# Mutating a helical minibinder against ParE toxin

The site on ParE toxin from Isosphaeraceae poses a mixed chemical problem. Its helices display leucine, alanine and tyrosine side chains among acidic residues, with a strand running alongside. A binder has to cover the nonpolar surface while accommodating carboxylates, which are costly to take out of water without a partner.

Target sequence: MIGRYRLLPAADRDLDEQAGYLADNASLETALRYYDNAAASFATIAGMPGMGEHWESADLRLAGLRVWRIEGFEKHLIFYRHGDDGIDIVRVLHGARDIPSILESAAEE

Starting minibinder, 81 residues: MLSPEEIRVAHAKRILRLLLKYLKKIGDDDDSVDETEEILEKLIYEIKNSDDPDIFNADDELQALIAEIKEEIKRKKERMR

Predicted structure:
Amino acid sequence: MIGRYRLLPAADRDLDEQAGYLADNASLETALRYYDNAAASFATIAGMPGMGEHWESADLRLAGLRVWRIEGFEKHLIFYRHGDDGIDIVRVLHGARDIPSILESAAEE
Amino acid sequence: MLSPEEIRVAHAKRILRLLLKYLKKIGDDDDSVDETEEILEKLIYEIKNSDDPDIFNADDELQALIAEIKEEIKRKKERMR
Repeated sequence: MIGRYRLLPAADRDLDEQAGYLADNASLETALRYYDNAAASFATIAGMPGMGEHWESADLRLAGLRVWRIEGFEKHLIFYRHGDDGIDIVRVLHGARDIPSILESAAEE
Repeated sequence: MLSPEEIRVAHAKRILRLLLKYLKKIGDDDDSVDETEEILEKLIYEIKNSDDPDIFNADDELQALIAEIKEEIKRKKERMR
């Protein structure tokens, strides 16, 4: 019944970086709304993990990765995967970034 | 790994870290000092009236962040006298 999620350390840092950027370049209110909407999106996908689209990659380390957009911040993409008892939030990235390079570089390490 | 309670505590700490970082960047005479104080007070009220306030009260980092934000606001207001 209750969907669970966990933010991996990189996703946690991603959120803080984006919220800080929004506070500096838009408003504190926008940054707070970003945190709230991201959390609501995490809860949504934790409740229905199959809703996100598959991330297609030849890199086996990225197998099972799915993508969801943050409600109200549609250029911000949640990358997640099924975990043991819910989902793991792997990264939260702006769509303008070179996402394949970012994901593949982290997987190599 | 994280329980629903731990998720709520982590979310509150993210808000508090953002408030502190933002507060340190803005000037003492910035109208946003009052906005930051209002947001902090609202969060404290929500914690006090939550289903399980003990999980927030027991988190040392969360309590330290609240205290540090309060002290920074106090210092900014004293400089404005």

Every structure here, and every gain, loss or lack of change, is a computational estimate rather than a measurement. Each variant is made from the best design so far, called the template, and compared with it. Target residues are labelled as such, and all others belong to the binder.

At the start, helix 1 supplies most of the interface. H11 and R14 reach target D36 and D12 respectively, and both lie against target Y35. I15, L18, L19 and Y22, with I39 from helix 2, cover the patch around target L28 and L32. K25 pairs with target D24, while M1 and I7 meet the target strand.

## E38R

E38R ranks about level with the template, which stays as it is. The mutation reverses a charge on helix 2, but neither glutamate nor arginine keeps a lasting contact with the target.

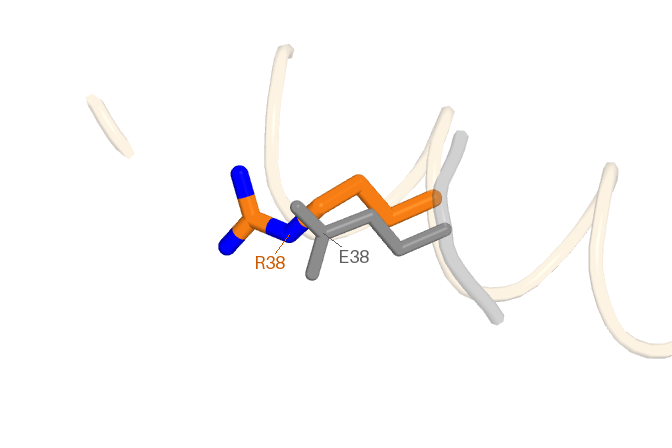
E38R, with the old side chain gray and the new one orange; target residues, blue in these close-ups, are too distant to be drawn here. Only one of the repeated predictions is pictured each time, with dashes for its possible hydrogen bonds; the description keeps to bonds found in a majority of the models.

## R14E/L19F

With R14E/L19F, computed binding falls sharply, and the pair is dropped. In the template, R14 forms a salt bridge with target D12 and leans on target Y35, while L19 rests against target L28. The variant cannot be placed reliably on the target. Charge repulsion at 14 and crowding at 19 are both plausible, but their effects cannot be separated.

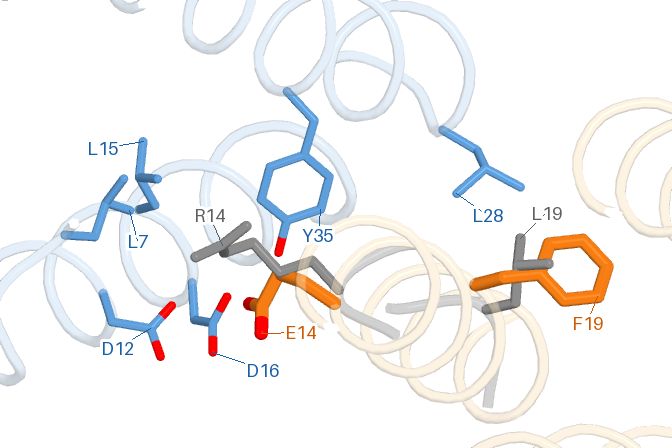
R14E/L19F laid onto the template's pose, near target D12, D16, L28 and Y35.

## I7M

I7M leaves computed binding essentially unchanged and is not kept. Methionine lies against target Y5 as isoleucine does, so this spot early in helix 1 does not seem to need a branched side chain.

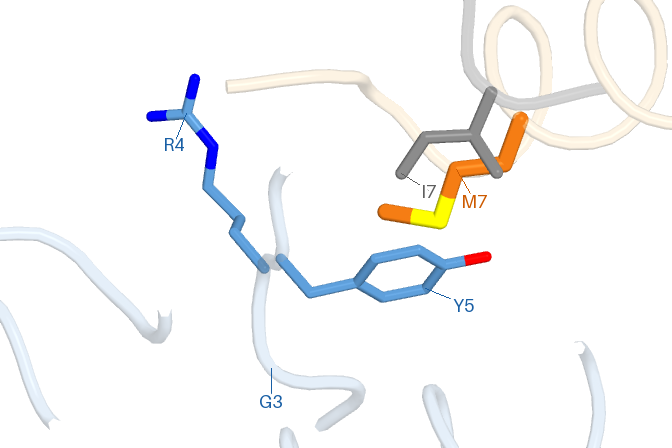
I7M beside target G3, R4 and Y5.

## P4T

The P4T variant ranks much like the template, so proline stays. Neither residue holds a contact with the target from this position at the start of helix 1.

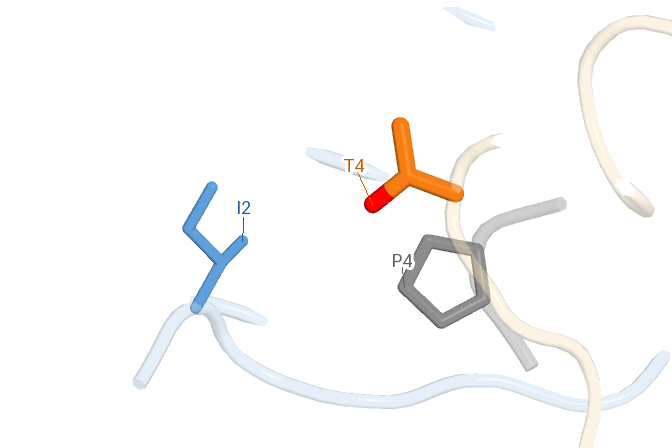
P4T with target I2.

## K25L

K25L ranks worse and is set aside. The helix 1 lysine lies along target D24 and forms a salt bridge with it, whereas leucine only grazes that aspartate. The lost charge pair is the likely cost, since a hydrocarbon side chain offers a carboxylate little in return.

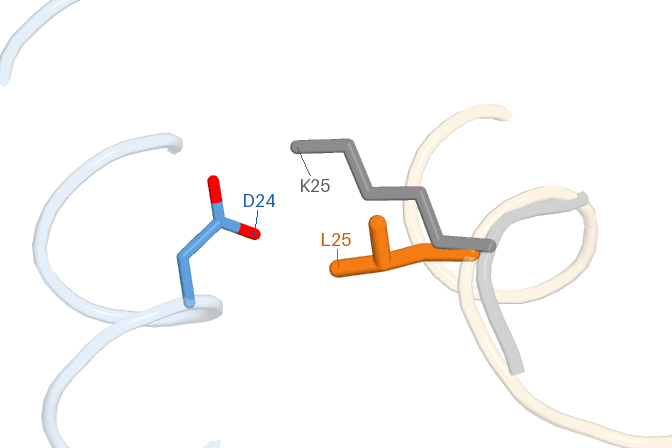
K25L next to target D24.

## D30A

Computed binding holds steady with D30A, and the template is unchanged. Neither side chain at this helix 2 position engages the target consistently. Elsewhere, Y22 loses its contact with target A23, at no evident cost.

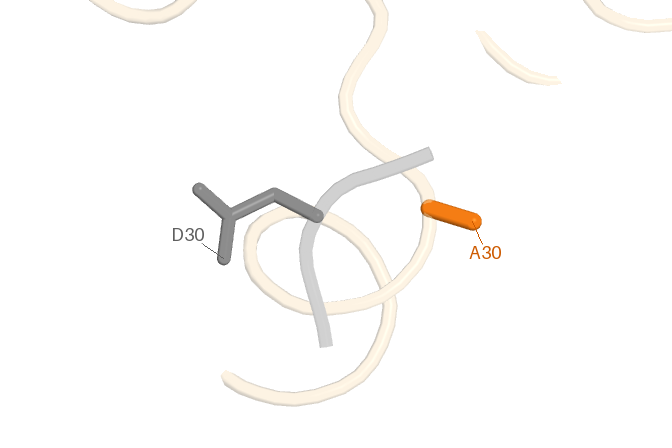
D30A, with no target residue near enough to draw.

## I7V

I7V makes no real difference to the ranking, and isoleucine remains. The smaller valine still reaches target Y5. Taken with I7M, this suggests that the tyrosine accepts nonpolar partners of several sizes and shapes.

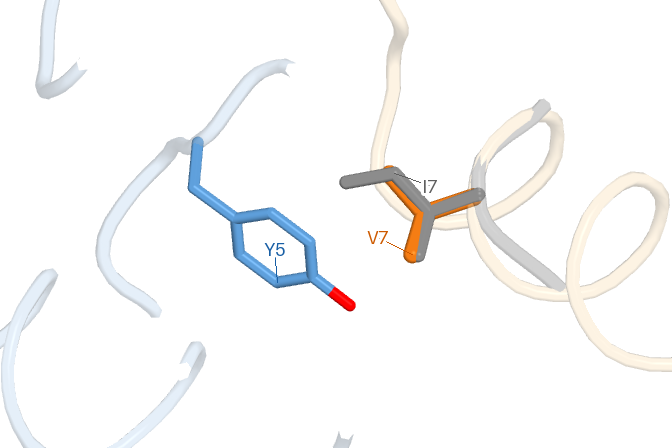
I7V beside target Y5.

## R14Y

R14Y ranks far worse and is discarded. Arginine's salt bridge to target D12 and its contact with target Y35 give way to a complex too uncertain to read. Tyrosine cannot supply the positive charge, and its rigid ring may fit poorly where a flexible chain lies in the template.

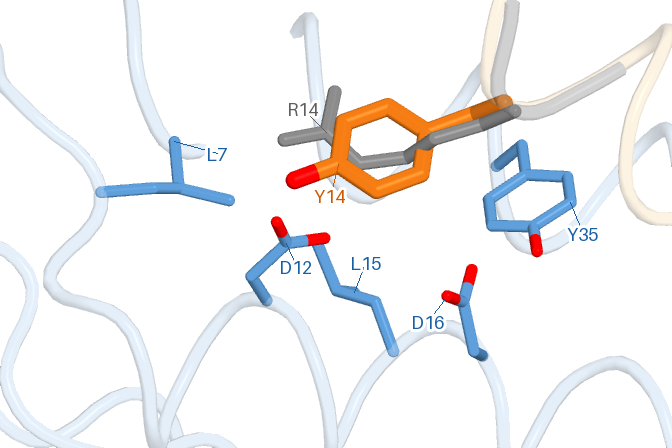
R14Y among target L7, D12, L15, D16 and Y35.

## R14A

Computed binding goes down with R14A, so arginine stays. Alanine still touches target Y35, but the salt bridge to target D12 is gone. Such a small residue is unlikely to clash, which points to the missing charge pair or the lost reach as the cause.

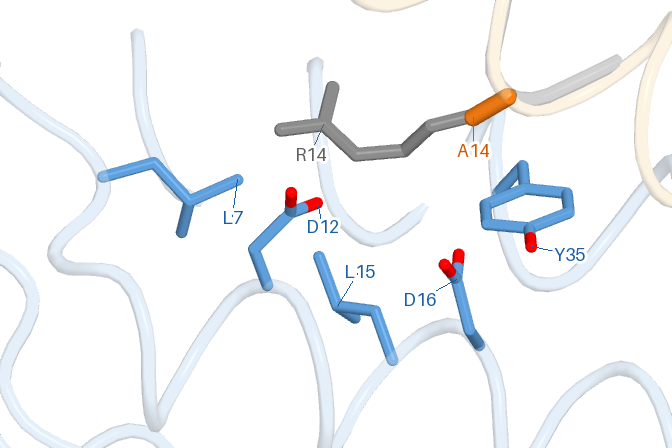
R14A with target L7, D12, L15, D16 and Y35.

## L2F

L2F ranks on a par with the template and is not adopted. In the N-terminal loop, leucine only brushes target R4 and Y5, while the phenylalanine variant makes a backbone hydrogen bond to target R4. That bond brings no clear benefit, perhaps because water serves a flexible terminus about as well.

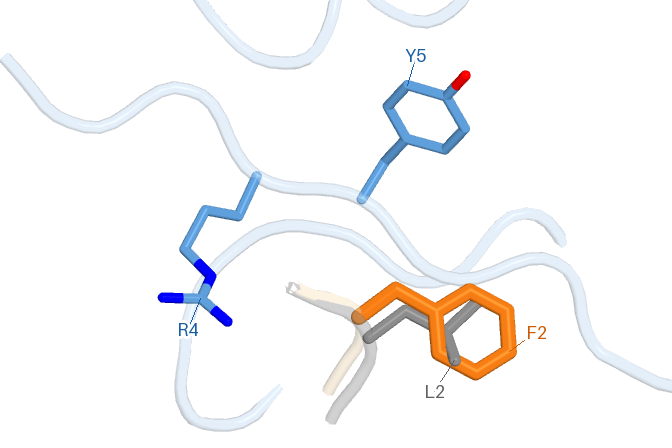
L2F alongside target R4 and Y5.

## R14M

The R14M variant ranks worse and is left behind. Methionine lies against target L15 and Y35 but cannot form arginine's salt bridge with target D12. Elsewhere, M1 gains a contact with target G83, and H11 loses its packing against target Y35. The added nonpolar contact apparently does not make up for these losses.

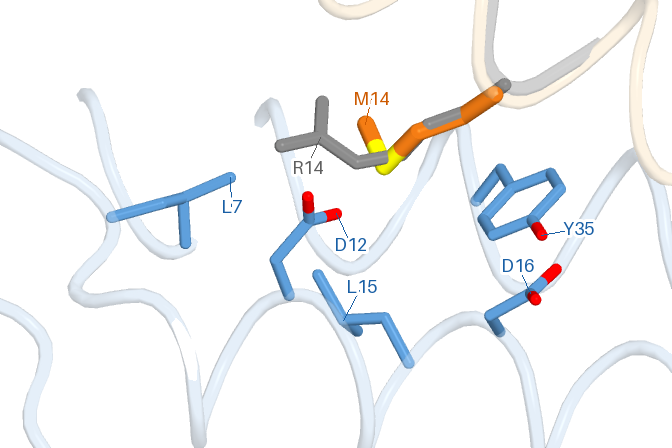
R14M amid target L7, D12, L15, D16 and Y35.

## T36V

T36V raises computed binding, and this variant becomes the template. Threonine and valine both just skim target L28 from helix 2, so the contacts do not explain the gain. Valine has nearly the same shape, with a methyl in place of the hydroxyl, and may better suit the edge of a nonpolar patch.

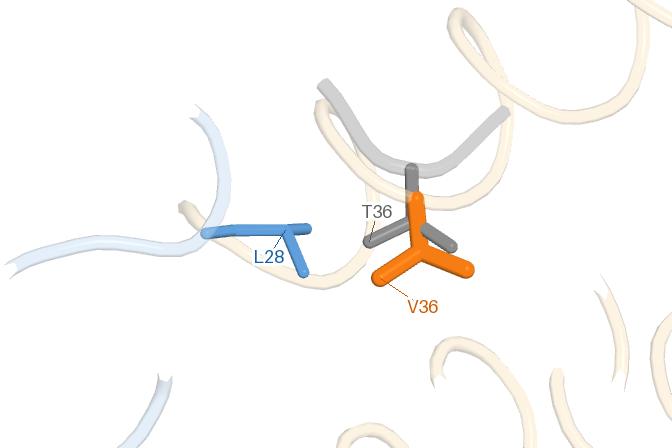
T36V near target L28.

## M1F/L19K

M1F/L19K ranks far worse than the new template, and neither mutation is kept. In the template, M1 nestles among target R4, Y5, R6, D85 and G86, and L19 meets target L28. No dependable arrangement emerges for the variant. Lysine may bring a charge onto nonpolar surface, or phenylalanine may fit badly where flexible methionine sits, and either could account for the fall.

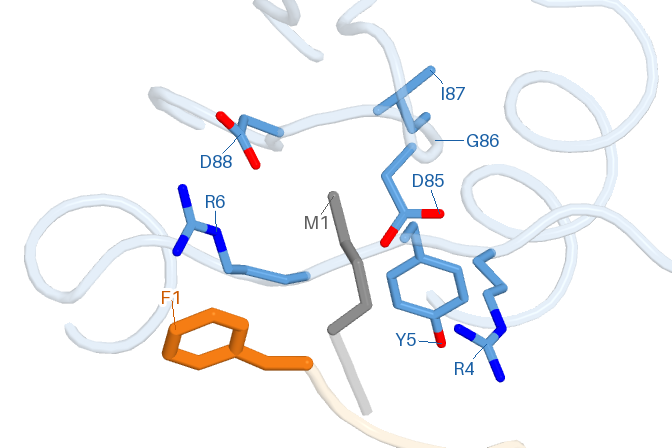
M1F, with the variant laid onto the template's pose, near target R4, Y5, R6, D85 and G86.

## R14Q

With R14Q, computed binding stays about where it is, and the template keeps arginine. Glutamine retains the contact with target Y35 but gives up the one with target L15 and the salt bridge to target D12. However, R17 now pairs with that aspartate. This suggests that target D12 needs a positive partner, which can also come from the next turn of the helix. No such replacement appears with alanine or methionine, although those variants predate T36V.

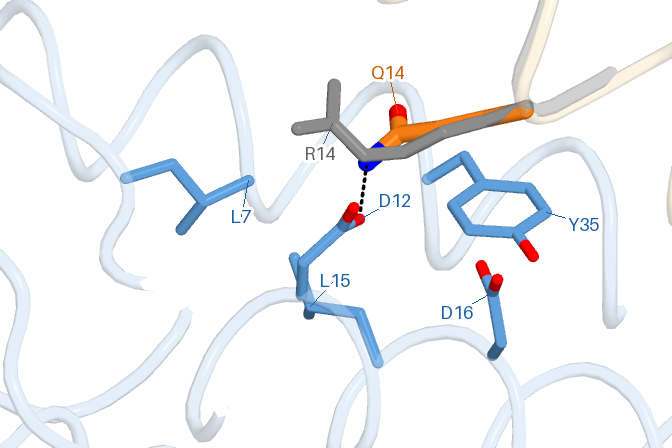
R14Q among target L7, D12, L15, D16 and Y35.

## H11F

H11F sends computed binding steeply down, and histidine is retained. The helix 1 histidine sits against target Y35 and D36 and hydrogen-bonds to the aspartate. Phenylalanine keeps target Y35 and reaches target A39 and F42, but has no polar group for target D36. The hydrogen bond, or the fit of the smaller ring, seems to matter more than broader nonpolar contact.

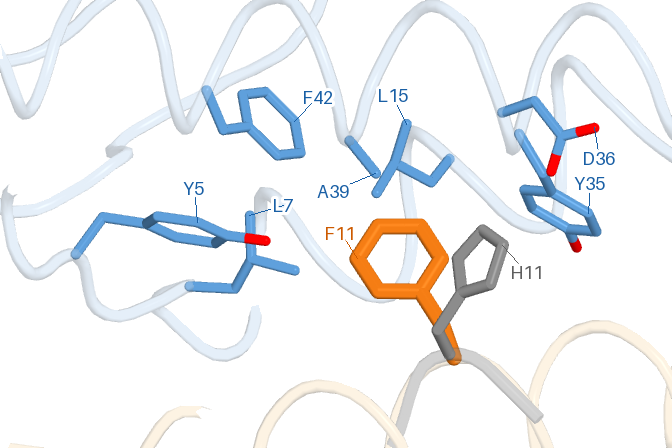
H11F with nearby target residues, including Y35, D36, A39 and F42.

## L19I/E38R

L19I/E38R ranks better, and both mutations join T36V in the template. Leucine at 19 contacts target L28, whereas isoleucine contacts target L32. Position 38 still has no lasting partner on the target. Elsewhere, R14 adds a salt bridge to target D16, and E35 no longer rests on target L28.

The neutral result for E38R on the starting design hints that L19I matters more. Still, L19I is not tested alone, so the gain belongs to the pair.

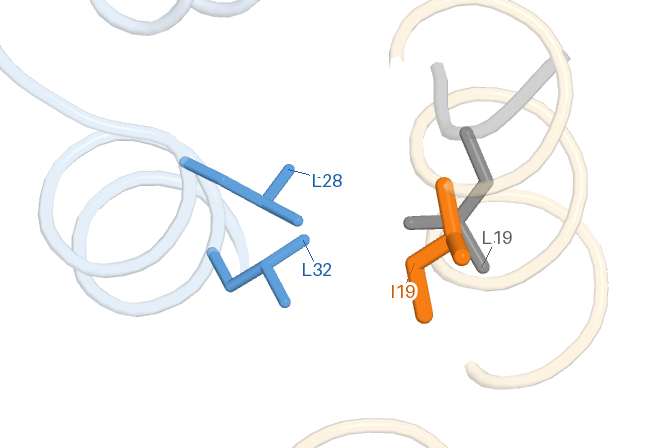
L19I with target L28 and L32.

## I7F/R14E

Computed binding drops a long way with I7F/R14E, so the template stands. There, I7 touches target Y5, and R14 bridges to target D12 and D16 while lying against target Y35. The variant's placement is too uncertain to assign contacts. Glutamate facing these aspartates is a likely liability, consistent with R14E/L19F, but the larger ring at position 7 may also contribute.

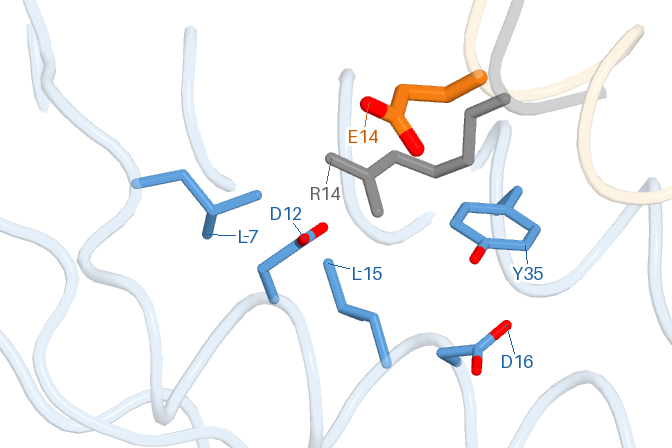
R14E near target L7, D12, L15, D16 and Y35.

## E35Q

E35Q ranks about the same and is not carried forward. The helix 2 glutamate sits close to the like charge of target E29, which glutamine touches only lightly. Removing the apparent repulsion achieves little, possibly because water already screens it.

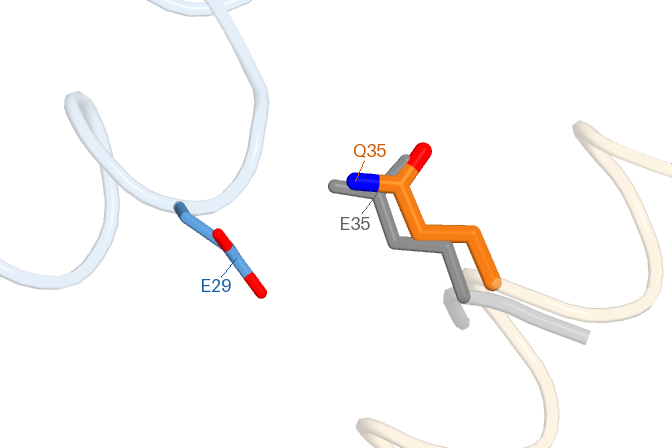
E35Q beside target E29.

## I15K

With I15K, computed binding goes up, and the variant becomes the template. Lysine keeps isoleucine's contacts with target L32 and Y35 and adds a salt bridge to target D36. Its methylene chain appears to do the nonpolar work while its amine reaches the neighbouring carboxylate. In addition, I19 gains a contact with target L28, and I39 with target E29.

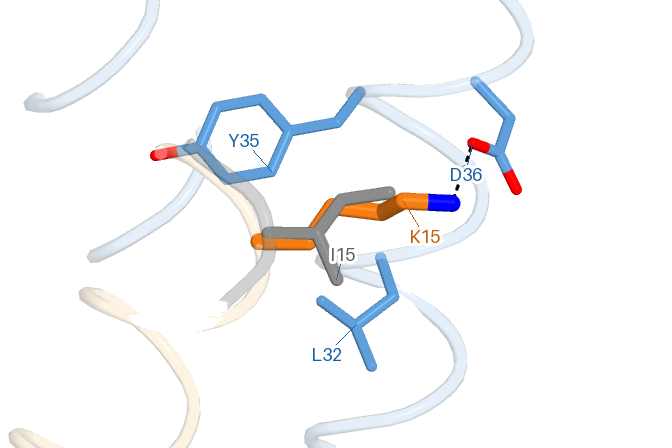
I15K with target L32, Y35 and D36.

## T36V/L19I/E38R/I15K together

The best design overall carries these four mutations. It ranks far better than the start, and its interface is predicted with confidence.

Final sequence: MLSPEEIRVAHAKRKLRLILKYLKKIGDDDDSVDEVERILEKLIYEIKNSDDPDIFNADDELQALIAEIKEEIKRKKERMR

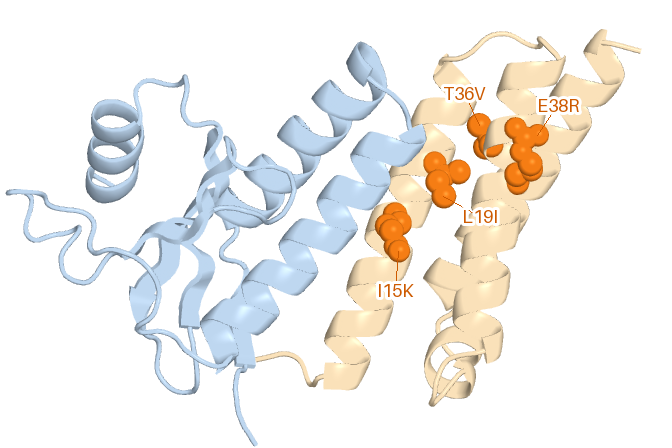
The final complex, with the target pale blue, the binder pale orange and the side chains that differ from the start as orange spheres.

## What this target wants from a binder

The predictions favor a helix with a nonpolar face over target L28, A31, L32 and Y35. L18, I19 and Y22 provide that face, supported by I39 on helix 2, although positions 18, 22 and 39 are untested. Valine is preferred to threonine at 36, and isoleucine at 19 does well in combination with R38.

Around that face, they favor partners for the target's aspartates: histidine at 11 and lysine at 15 for target D36, arginine at 14 for target D12 and D16, and lysine at 25 for target D24. Positions 11, 14 and 15 also lie against target Y35, so side chains that combine packing with a polar group suit them. R17 appears able to take over target D12 when position 14 is glutamine.

The predictions argue against trading those partners for nonpolar or bulky aromatic side chains at 11, 14 or 25, even when new contacts form. Glutamate at 14, phenylalanine or lysine at 19, and phenylalanine at 1 or 7 are also suspect, though each is seen only in a double mutant. Position 7 tolerates isoleucine, methionine or valine, and the single mutations tried at 2, 4, 30, 35 and 38 leave computed binding about the same.